The target is a protein phosphatase from Gammaproteobacteria.

Target sequence: MSETQAQLRITGHTDTGRRREHNQDHIGFDQELGIAVLADGMGGHKAGEVAAHMAVKFVLEKLQKLVLQETSVSITGSQLLEFVSNTISSSNTEIFRAQEKEEAYRSMGTTIVAALVVGSQVYVGHVGDSRLYLYRNRTVKRLTKDHSLVQDLIDRGFYTEREARGANVGHVVTRAMGTKLDVDVDTAEESLLPYDLLMLCSDGLTDMVSDWQIAETIDENIADLDLAAKKLIALANLNGGKDNISVILMQT

Starting nanobody, numbered sequentially along the chain: QVQLQESGGGLVQAGGSLRLSCAASGYTFPILYMGWYRQAPGKEREFVAAILINGGTDYADSVKGRFTISRDNAKNTVYLQMNSLKPEDTAVYYCAALVDRPHGPEGYWGQGTQVTVSS

A model of the two together, with the target as the first chain:
């Protein structure tokens, strides 16, 4: 662990936005262990807040335990990715079973996006429409594909990307944590270069701020990660602040 | 197995009206989306109109104000009321549905029904 602090910086901020009464997003991260987790809670009467909190707490703690439990045998990248996936699956089951026991939690659910950085690799798992982006060469690249109706319509050939931008199909999440006993977790793995920046975010950011504006804001504030995150949230609020806004930035 | 059956196509004079129907059967999971697409000879398929499980609707610019999509929830049937028809509306009209499945949504298409608008 000798030089991990000098190579990886993490900051996170969450904001209720201008239109919501409560923040149902939750974030957690561990700079020393290279972990970031973000969840966007769904469900009325604070049920989404509970689901998001459970998801972040469970996944962060399990990933911390994995990293701290050094093994004498090397762990492969595919084993790390499988652990991230299985941890998210287990969190889903915990949330599902909690709502079986408590009427107030019925219909609670959440998205999740989790990133684990080990060496020069990032291992990603997600469910829902919260996203992870890679900032490199002054542009952003989305590393996750939304579990949303509009994305499914694009993938199935019902909409082109141009048609989707003009369509009034609303924001329908098609896969979420806690709504069923089992959930399919999507995973990704990416090689990192020095000075790469990863951004985890909820749709409160991306609904208000374009990819181009995200890249520009990061670029202008690349020397101060905390300021970059705060400016992204401020920009989302300036553009309407219609939903809860959460951002985690990780820089190598 | 999910099946979509279109009906109501035919020949109509410009300025006339037609009502298309699409009935869904063979499903055990919720239908998230039902929509209409059309393909004229020598052209690519294009979006016409859609209705979501929550009742939201969407229309292509070329048909706004002339076409209305609706859904009968009891029958899981979607209707496309086409008014003020023009020769450029001539096409094969296809129904499409997106069904919520345990391992992710699955898309289905009907066989299509011909609409011909004579001038």
């Amino acid at each position: 662990m000798s030089e991990t602090q000098a190579q990886l910086r993490i900051t996170g901020h969450t904001d209720t936005g201008r239109r919501r009464e409560h923040n149902q997003d939750h974030i957690g991260f561990d700079q020393e262990l290279g972990i970031a987790v973000l969840a966007d809670g769904m469900g009325g009467h604070k049920a989404g807040e509970v689901a998001a909190h459970m998801a972040v707490k469970f996944v962060l703690e399990k990933l911390q335990k994995l990293v701290l439990q050094e093994t004498s045998v090397s762990i492969t990248g595919s084993q790390l990715l499988e652990f991230v996936s299985n941890t998210i699956s287990s969190s889903n089951t915990e949330i599902f079973r909690a709502q079986e026991k408590e009427e107030a939690y019925r219909s609670m659910g959440t998205t999740i996006v989790a990133a684990l950085v080990v060496g020069s690799q990032v291992y990603v798992g997600h469910v829902g429409d919260s996203r992870l982006y890679l900032y490199r060469n002054r542009t952003v690249k989305r590393l996750t594909k939304d579990h949303s109706l509009v994305q499914d319509l694009i993938d199935r050939g019902f909409y082109t990307e141009r048609e989707a931008r003009g369509a009034n199909v609303g924001h329908v999440v098609t896969r979420a944590m806690g709504t069923k006993l089992d959930v399919d977790v999507d995973t990704a793995e990416e090689s990192l270069l020095p000075y790469d920046l990863l951004m985890l975010c909820s749709d409160g950011l991306t609904d208000m701020v374009s990819d181009w504006q995200i890249a520009e804001t990061i670029d202008e504030n690349i020397a101060d990660l905390d300021l970059a995150a705060k400016k992204l949230i401020a920009l989302a609020n300036l553009n309407g602040g219609k939903d809860n806004i959460s951002v985690i930035l990780m820089q190598t | 197995q999910v099946q979509l059956q279109e009906s109501g196509g035919g020949l109509v004079q410009a300025g006339g009206s037609l009502r298309l129907s699409c009935a869904a059967s063979g499903y055990t999971f919720p239908i998230l989306y039902m929509g209409w697409y059309r393909q004229a000879p020598g052209k690519e398929r294009e979006f016409v109109a859609a209705i979501l499980i929550n009742g939201g609707t969407d229309y292509a610019d070329s048909v706004k104000g002339r076409f209305t999509i609706s859904r009968d929830n009891a029958k899981n049937t979607v209707y496309l009321q086409m008014n003020s028809l023009k020769p450029e509306d001539t096409a094969v009209y296809y129904c499409a549905a997106l069904v919520d499945r345990p391992h992710g949504p699955e898309g289905y298409w009907g066989q299509g029904t011909q609409v011909t608008v004579s001038s």

All structures and binding outcomes here are computed predictions, and none has been checked by experiment.

The first mutant carries Y33F in the binder's CDR1, and its predicted interface with the target is far more stable. The starting nanobody cannot be placed reliably on the target, whereas F33 settles against target L153, F158 and Y159. The change removes only a hydroxyl, so a reasonable inference is that this hydrophobic patch accepts a ring but penalizes a buried polar group. This mutant becomes the baseline.

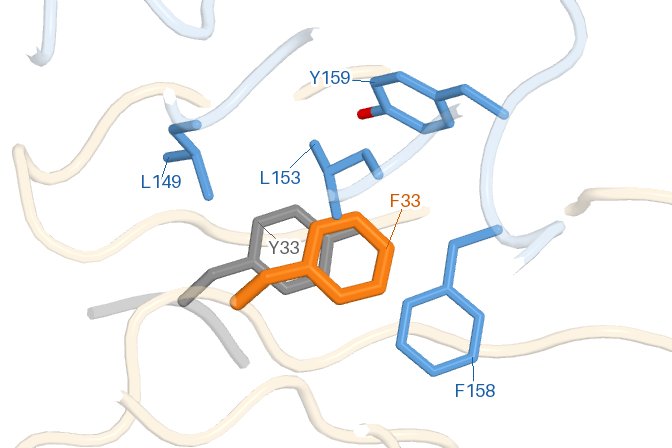
Y33F, with the old side chain in gray, the new one in orange, and target L149, L153, F158 and Y159 in blue. Here and below, any dashes link polar atoms that lie close in one sampled model; the text goes by what most predictions agree on, which may be fewer bonds.

The A97L mutant, changed in CDR3, is predicted to lose affinity for the target. Alanine only grazes target F158, and the larger leucine does no more. Elsewhere, binder I53 gains contact with target V172 while binder D58 loses its packing against target Y159, so the extra bulk may shift the fit without filling anything useful. A97 stays.

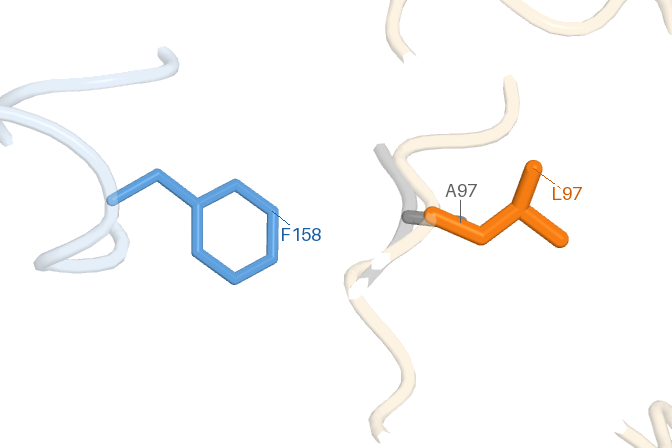
A97L beside target F158.

Following L52M in CDR2, computed affinity increases relative to the baseline. Leucine rests against target L149 and V169; methionine keeps these and also reaches L153 and Y159. Its longer, unbranched side chain probably follows the hydrophobic surface more closely. L52M is carried forward.

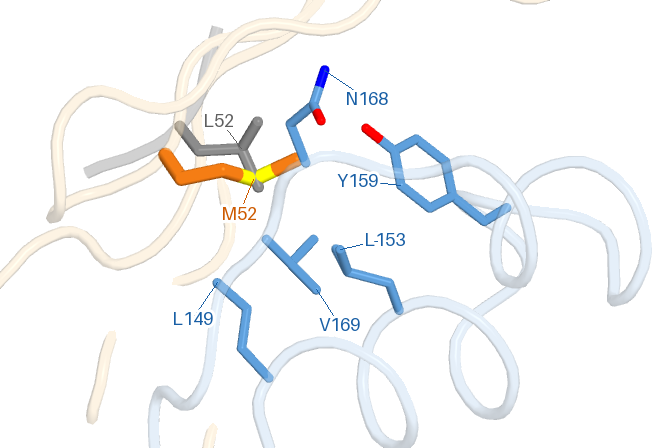
L52M among target L149, L153, Y159, N168 and V169.

As for F33Y with I53V, the binder ends up binding far worse in the prediction. Before, binder F33 lies against target L153, F158 and Y159, and I53 in CDR2 brushes target V172; afterward, no reliable binding arrangement emerges. The restored hydroxyl is the natural suspect, given the first mutant, although a cost from the shorter valine cannot be excluded. Neither change is kept.

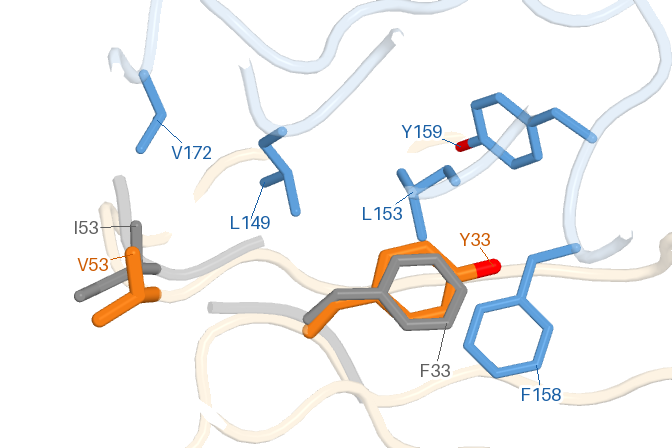
F33Y and I53V with target L149, L153, F158, Y159 and V172.

The H103R mutant is expected to bind about as well as the baseline. Histidine at this CDR3 position makes only glancing contact with target D184, and so does arginine. A positive charge near a carboxylate offers the chance of a salt bridge, but none forms here. The baseline keeps H103.

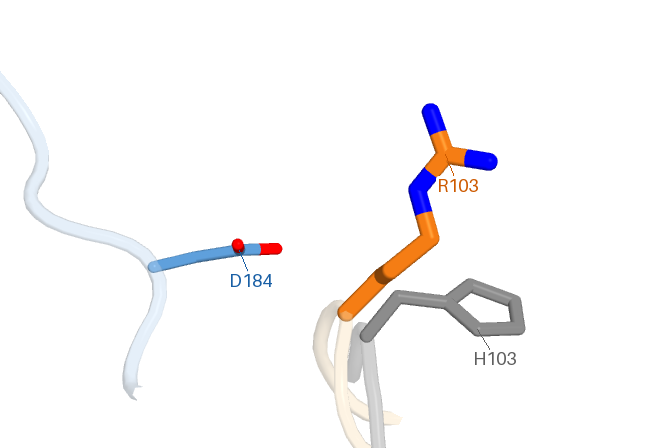
H103R near target D184.

Within the binder's CDR2, the G56N change increases predicted affinity. Glycine scarcely meets target N168, while asparagine hydrogen-bonds to it and lies against both N168 and V169. An amide can donate and accept hydrogen bonds, which likely suits this partly polar loop. Binder L98 also gains target L153, although binder F33 loses target Y159 and binder D58 loses its hold on target N168. G56N joins the baseline.

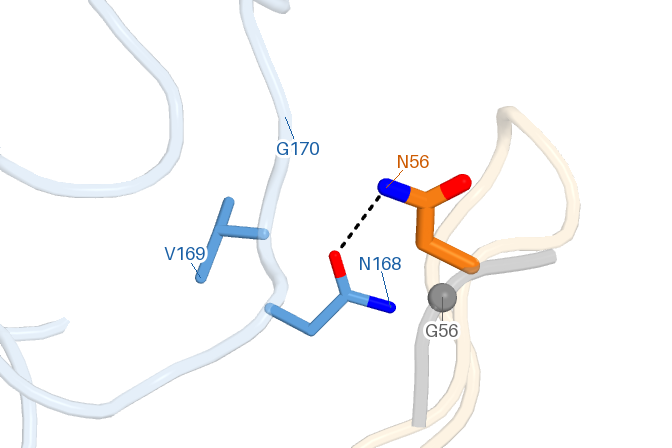
G56N beside target N168, V169 and G170.

After M52Y and H103R together, the modelled interface is about as stable as before. Binder Y52 retains methionine's contacts, adds target L153 and N168, and hydrogen-bonds to target Y159, while R103 finds no lasting partner. Binder F33 and D58 gain some packing, but hydrogen bonds disappear from binder N56 and T57 to target N168, and from binder D58 to target Y159. Gains and losses may cancel, and the baseline is unchanged.

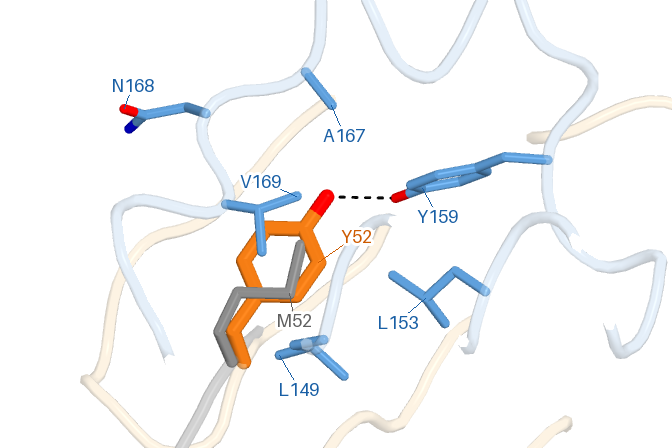
M52Y among target L149, L153, Y159 and A167 to V169.

The mutant combining D58M in CDR2 and L98I in CDR3 is predicted to suffer a large loss of affinity. In the baseline, D58 hydrogen-bonds to target Y159 and touches A167, while L98 nestles against target D152, L153, R156 and F158. The mutant has no dependable placement on the target. Methionine cannot replace aspartate's hydrogen bonding, and isoleucine branches closer to the backbone than leucine, so either could be responsible. Both are dropped.

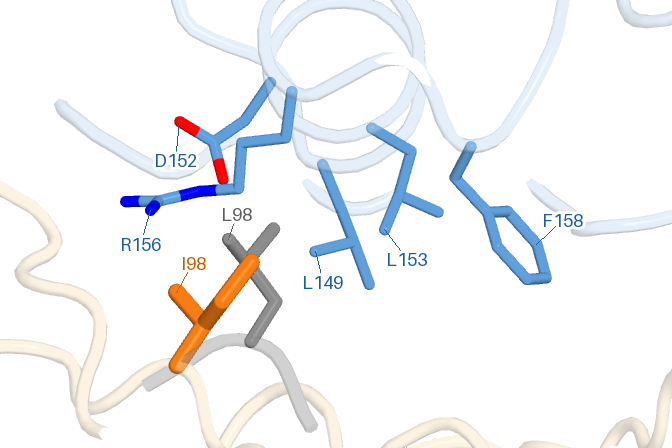
L98I with target L149, D152, L153, R156 and F158.

Following I53M, N56T and L98M, computed affinity falls far below the baseline. M98 meets the same target residues as leucine, and the visible losses lie in CDR2. M53 gives up target V172, and T56 still touches target N168 but loses the hydrogen bond and the contact with V169. Binder M52 also leaves target L149, and binder N54 releases target V172 and the backbone of V169, though binder F33 regains target Y159. CDR2 seems to loosen, but no single change can be blamed, and none is kept.

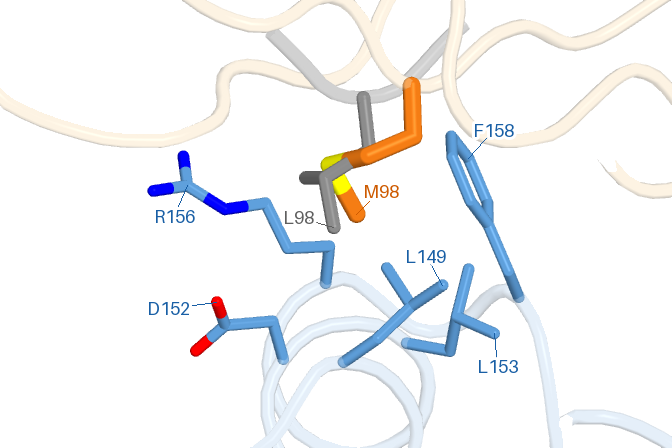
L98M with target L149, D152, L153, R156 and F158.

With F33L, M52L and A96V, the binder ends up with far worse predicted binding. In the baseline, F33 and CDR3 residue A96 both meet target F158, and M52 covers target L149, Y159 and V169; the mutant cannot be positioned with confidence. All the replacements are hydrophobic, which suggests that this surface demands shape as well as greasiness. Leucine has already fared worse than methionine at 52, but its share here is unknown. The baseline stands.

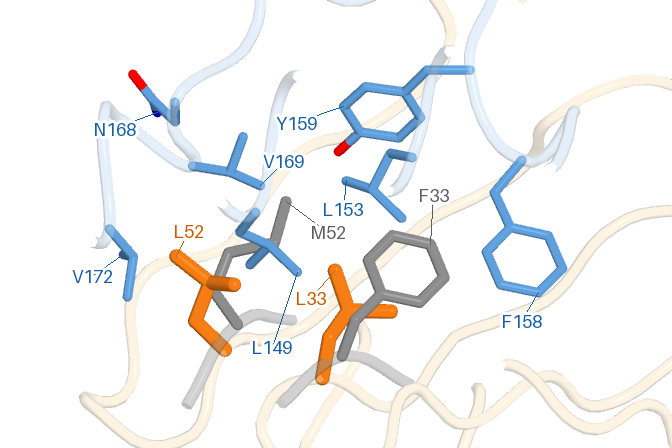
M52L and F33L with target residues including L149, L153, F158, Y159 and V169.

The mutant carrying M52Y, R101Q and G104R is expected to bind more tightly than the baseline. Y52 again spreads further than methionine and hydrogen-bonds to target Y159. In CDR3, R101 has no stable partner, whereas Q101 makes a backbone hydrogen bond to target K180. G104 only skims target R156, and R104 extends that light contact to R175 and D184. Binder F29 gains target K180, binder H103 gains target D182, and binder D58 gains target N168, while binder N54 loses target V172 and binder N56 and T57 lose hydrogen bonds to N168. Since M52Y brings no gain alongside H103R, better seating of CDR3 is a plausible explanation, though the changes are not separated. All three are carried forward.

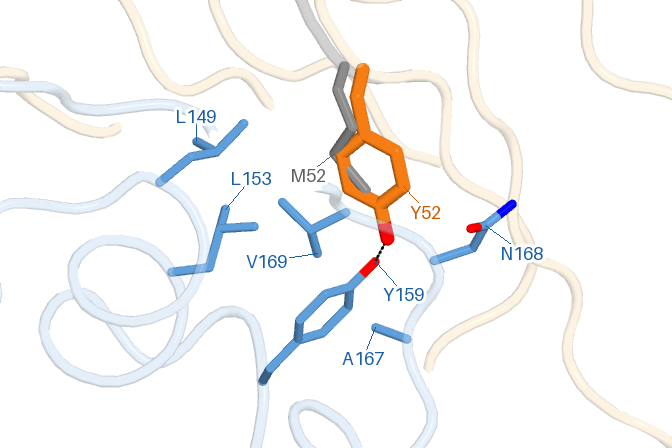
M52Y with target L149, L153, Y159, A167, N168 and V169.

Within CDR1, the L32Y change leaves predicted affinity about the same. Leucine only brushes target L149 and T174, while tyrosine sits against both and against V172. Binder T57 and D58 gain hydrogen bonds to target N168, but binder Y52 loses target L153 and binder P105 loses target D152. The larger ring appears to trade contact in one place for contact in another, and the baseline retains L32.

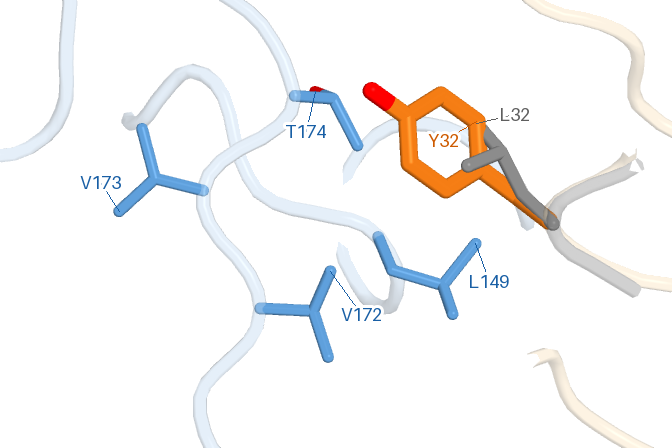
L32Y beside target L149, V172, V173 and T174.

After L32Y and H103R together, the modelled interface is more stable. Y32 makes the same contacts as it does alone, with similar shifts elsewhere, except that binder Y52 also loses target L149. H103 already touches target D182 and D184 and hydrogen-bonds to D184; R103 forms salt bridges with both, and its backbone pairs with that of D184. Because L32Y alone is neutral, arginine appears to supply the gain, at least alongside Y32. H103R gives no benefit in the earlier mutants, perhaps because it needs the changes at 101 and 104 to bring it within reach of the aspartates. Both changes are kept.

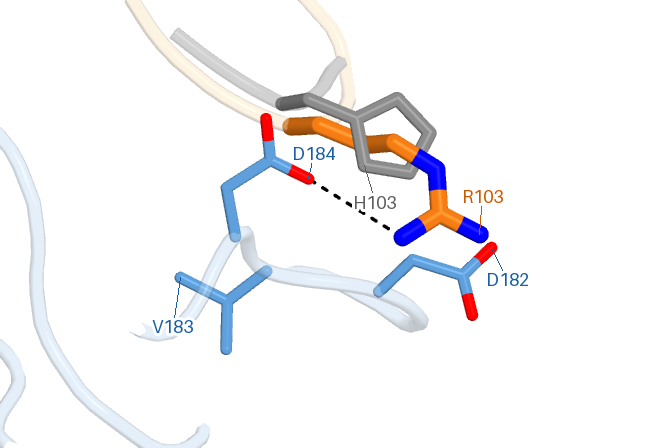
H103R with target D182, V183 and D184.

The D100W mutant, changed in CDR3, is predicted to lose affinity. Aspartate forms a salt bridge with target K180, whereas tryptophan merely grazes K180 and T174. Binder Y52, L98 and P105 recover some packing, but binder F29 loses target K180, and binder T57 and D58 lose hydrogen bonds to target N168. A bulky neutral ring is probably a poor substitute for the charge pair, and D100 stays.

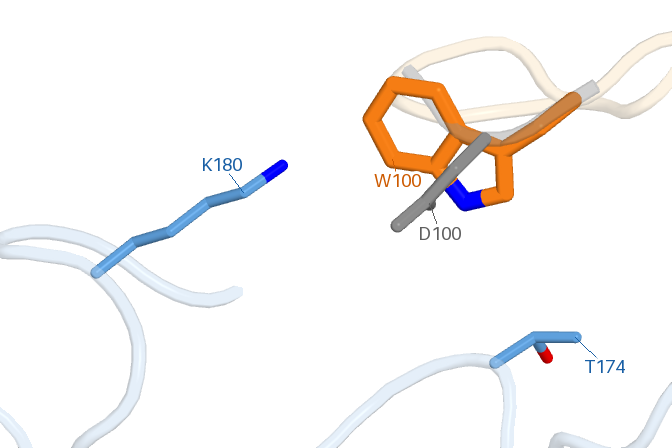
D100W near target T174 and K180.

The best design overall carries L32Y, Y33F, L52Y, G56N, R101Q, H103R and G104R, and it is predicted to bind far better than the starting nanobody.

Final sequence: QVQLQESGGGLVQAGGSLRLSCAASGYTFPIYFMGWYRQAPGKEREFVAAIYINGNTDYADSVKGRFTISRDNAKNTVYLQMNSLKPEDTAVYYCAALVDQPRRPEGYWGQGTQVTVSS

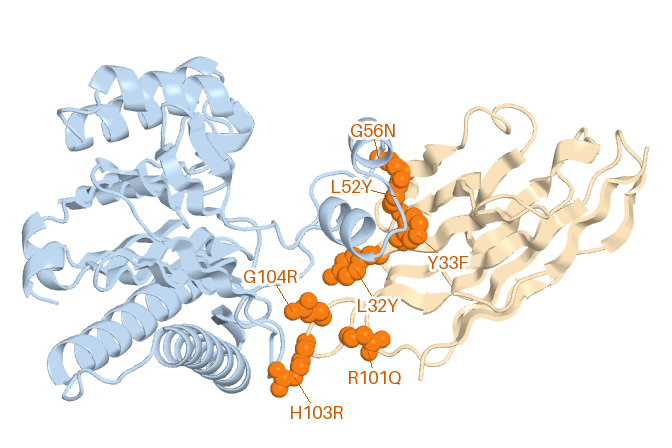
The whole final complex, with the target in pale blue, the binder in pale orange, and side chains that differ from the start as orange spheres.

The predictions favor a binder that covers the target's hydrophobic patch at L153, F158 and Y159 with closely fitting side chains. Phenylalanine at binder position 33 is the clearest preference, supported by A96, L98 and framework residues Y37, F47 and W109. At 52, methionine does better than leucine, and tyrosine serves in the best combination. Along target A167 to V172, the favored CDR2 mixes hydrophobic packing from I53 with hydrogen bonds from N54, N56, D58 and the backbone of T57.

In CDR3, the predictions favor complementary charges: binder D100 against target K180, R103 against D182 and D184, R104 against D184 and D186 despite nearby target R175, and binder E106 against target R156. Such charges seem to help only when the loop positions them well. The predictions disfavor tyrosine at 33, leucine at 97 and tryptophan at 100, as well as combined changes that disturb CDR2's hydrogen bonds or reshape the hydrophobic contacts, even when the replacements look conservative.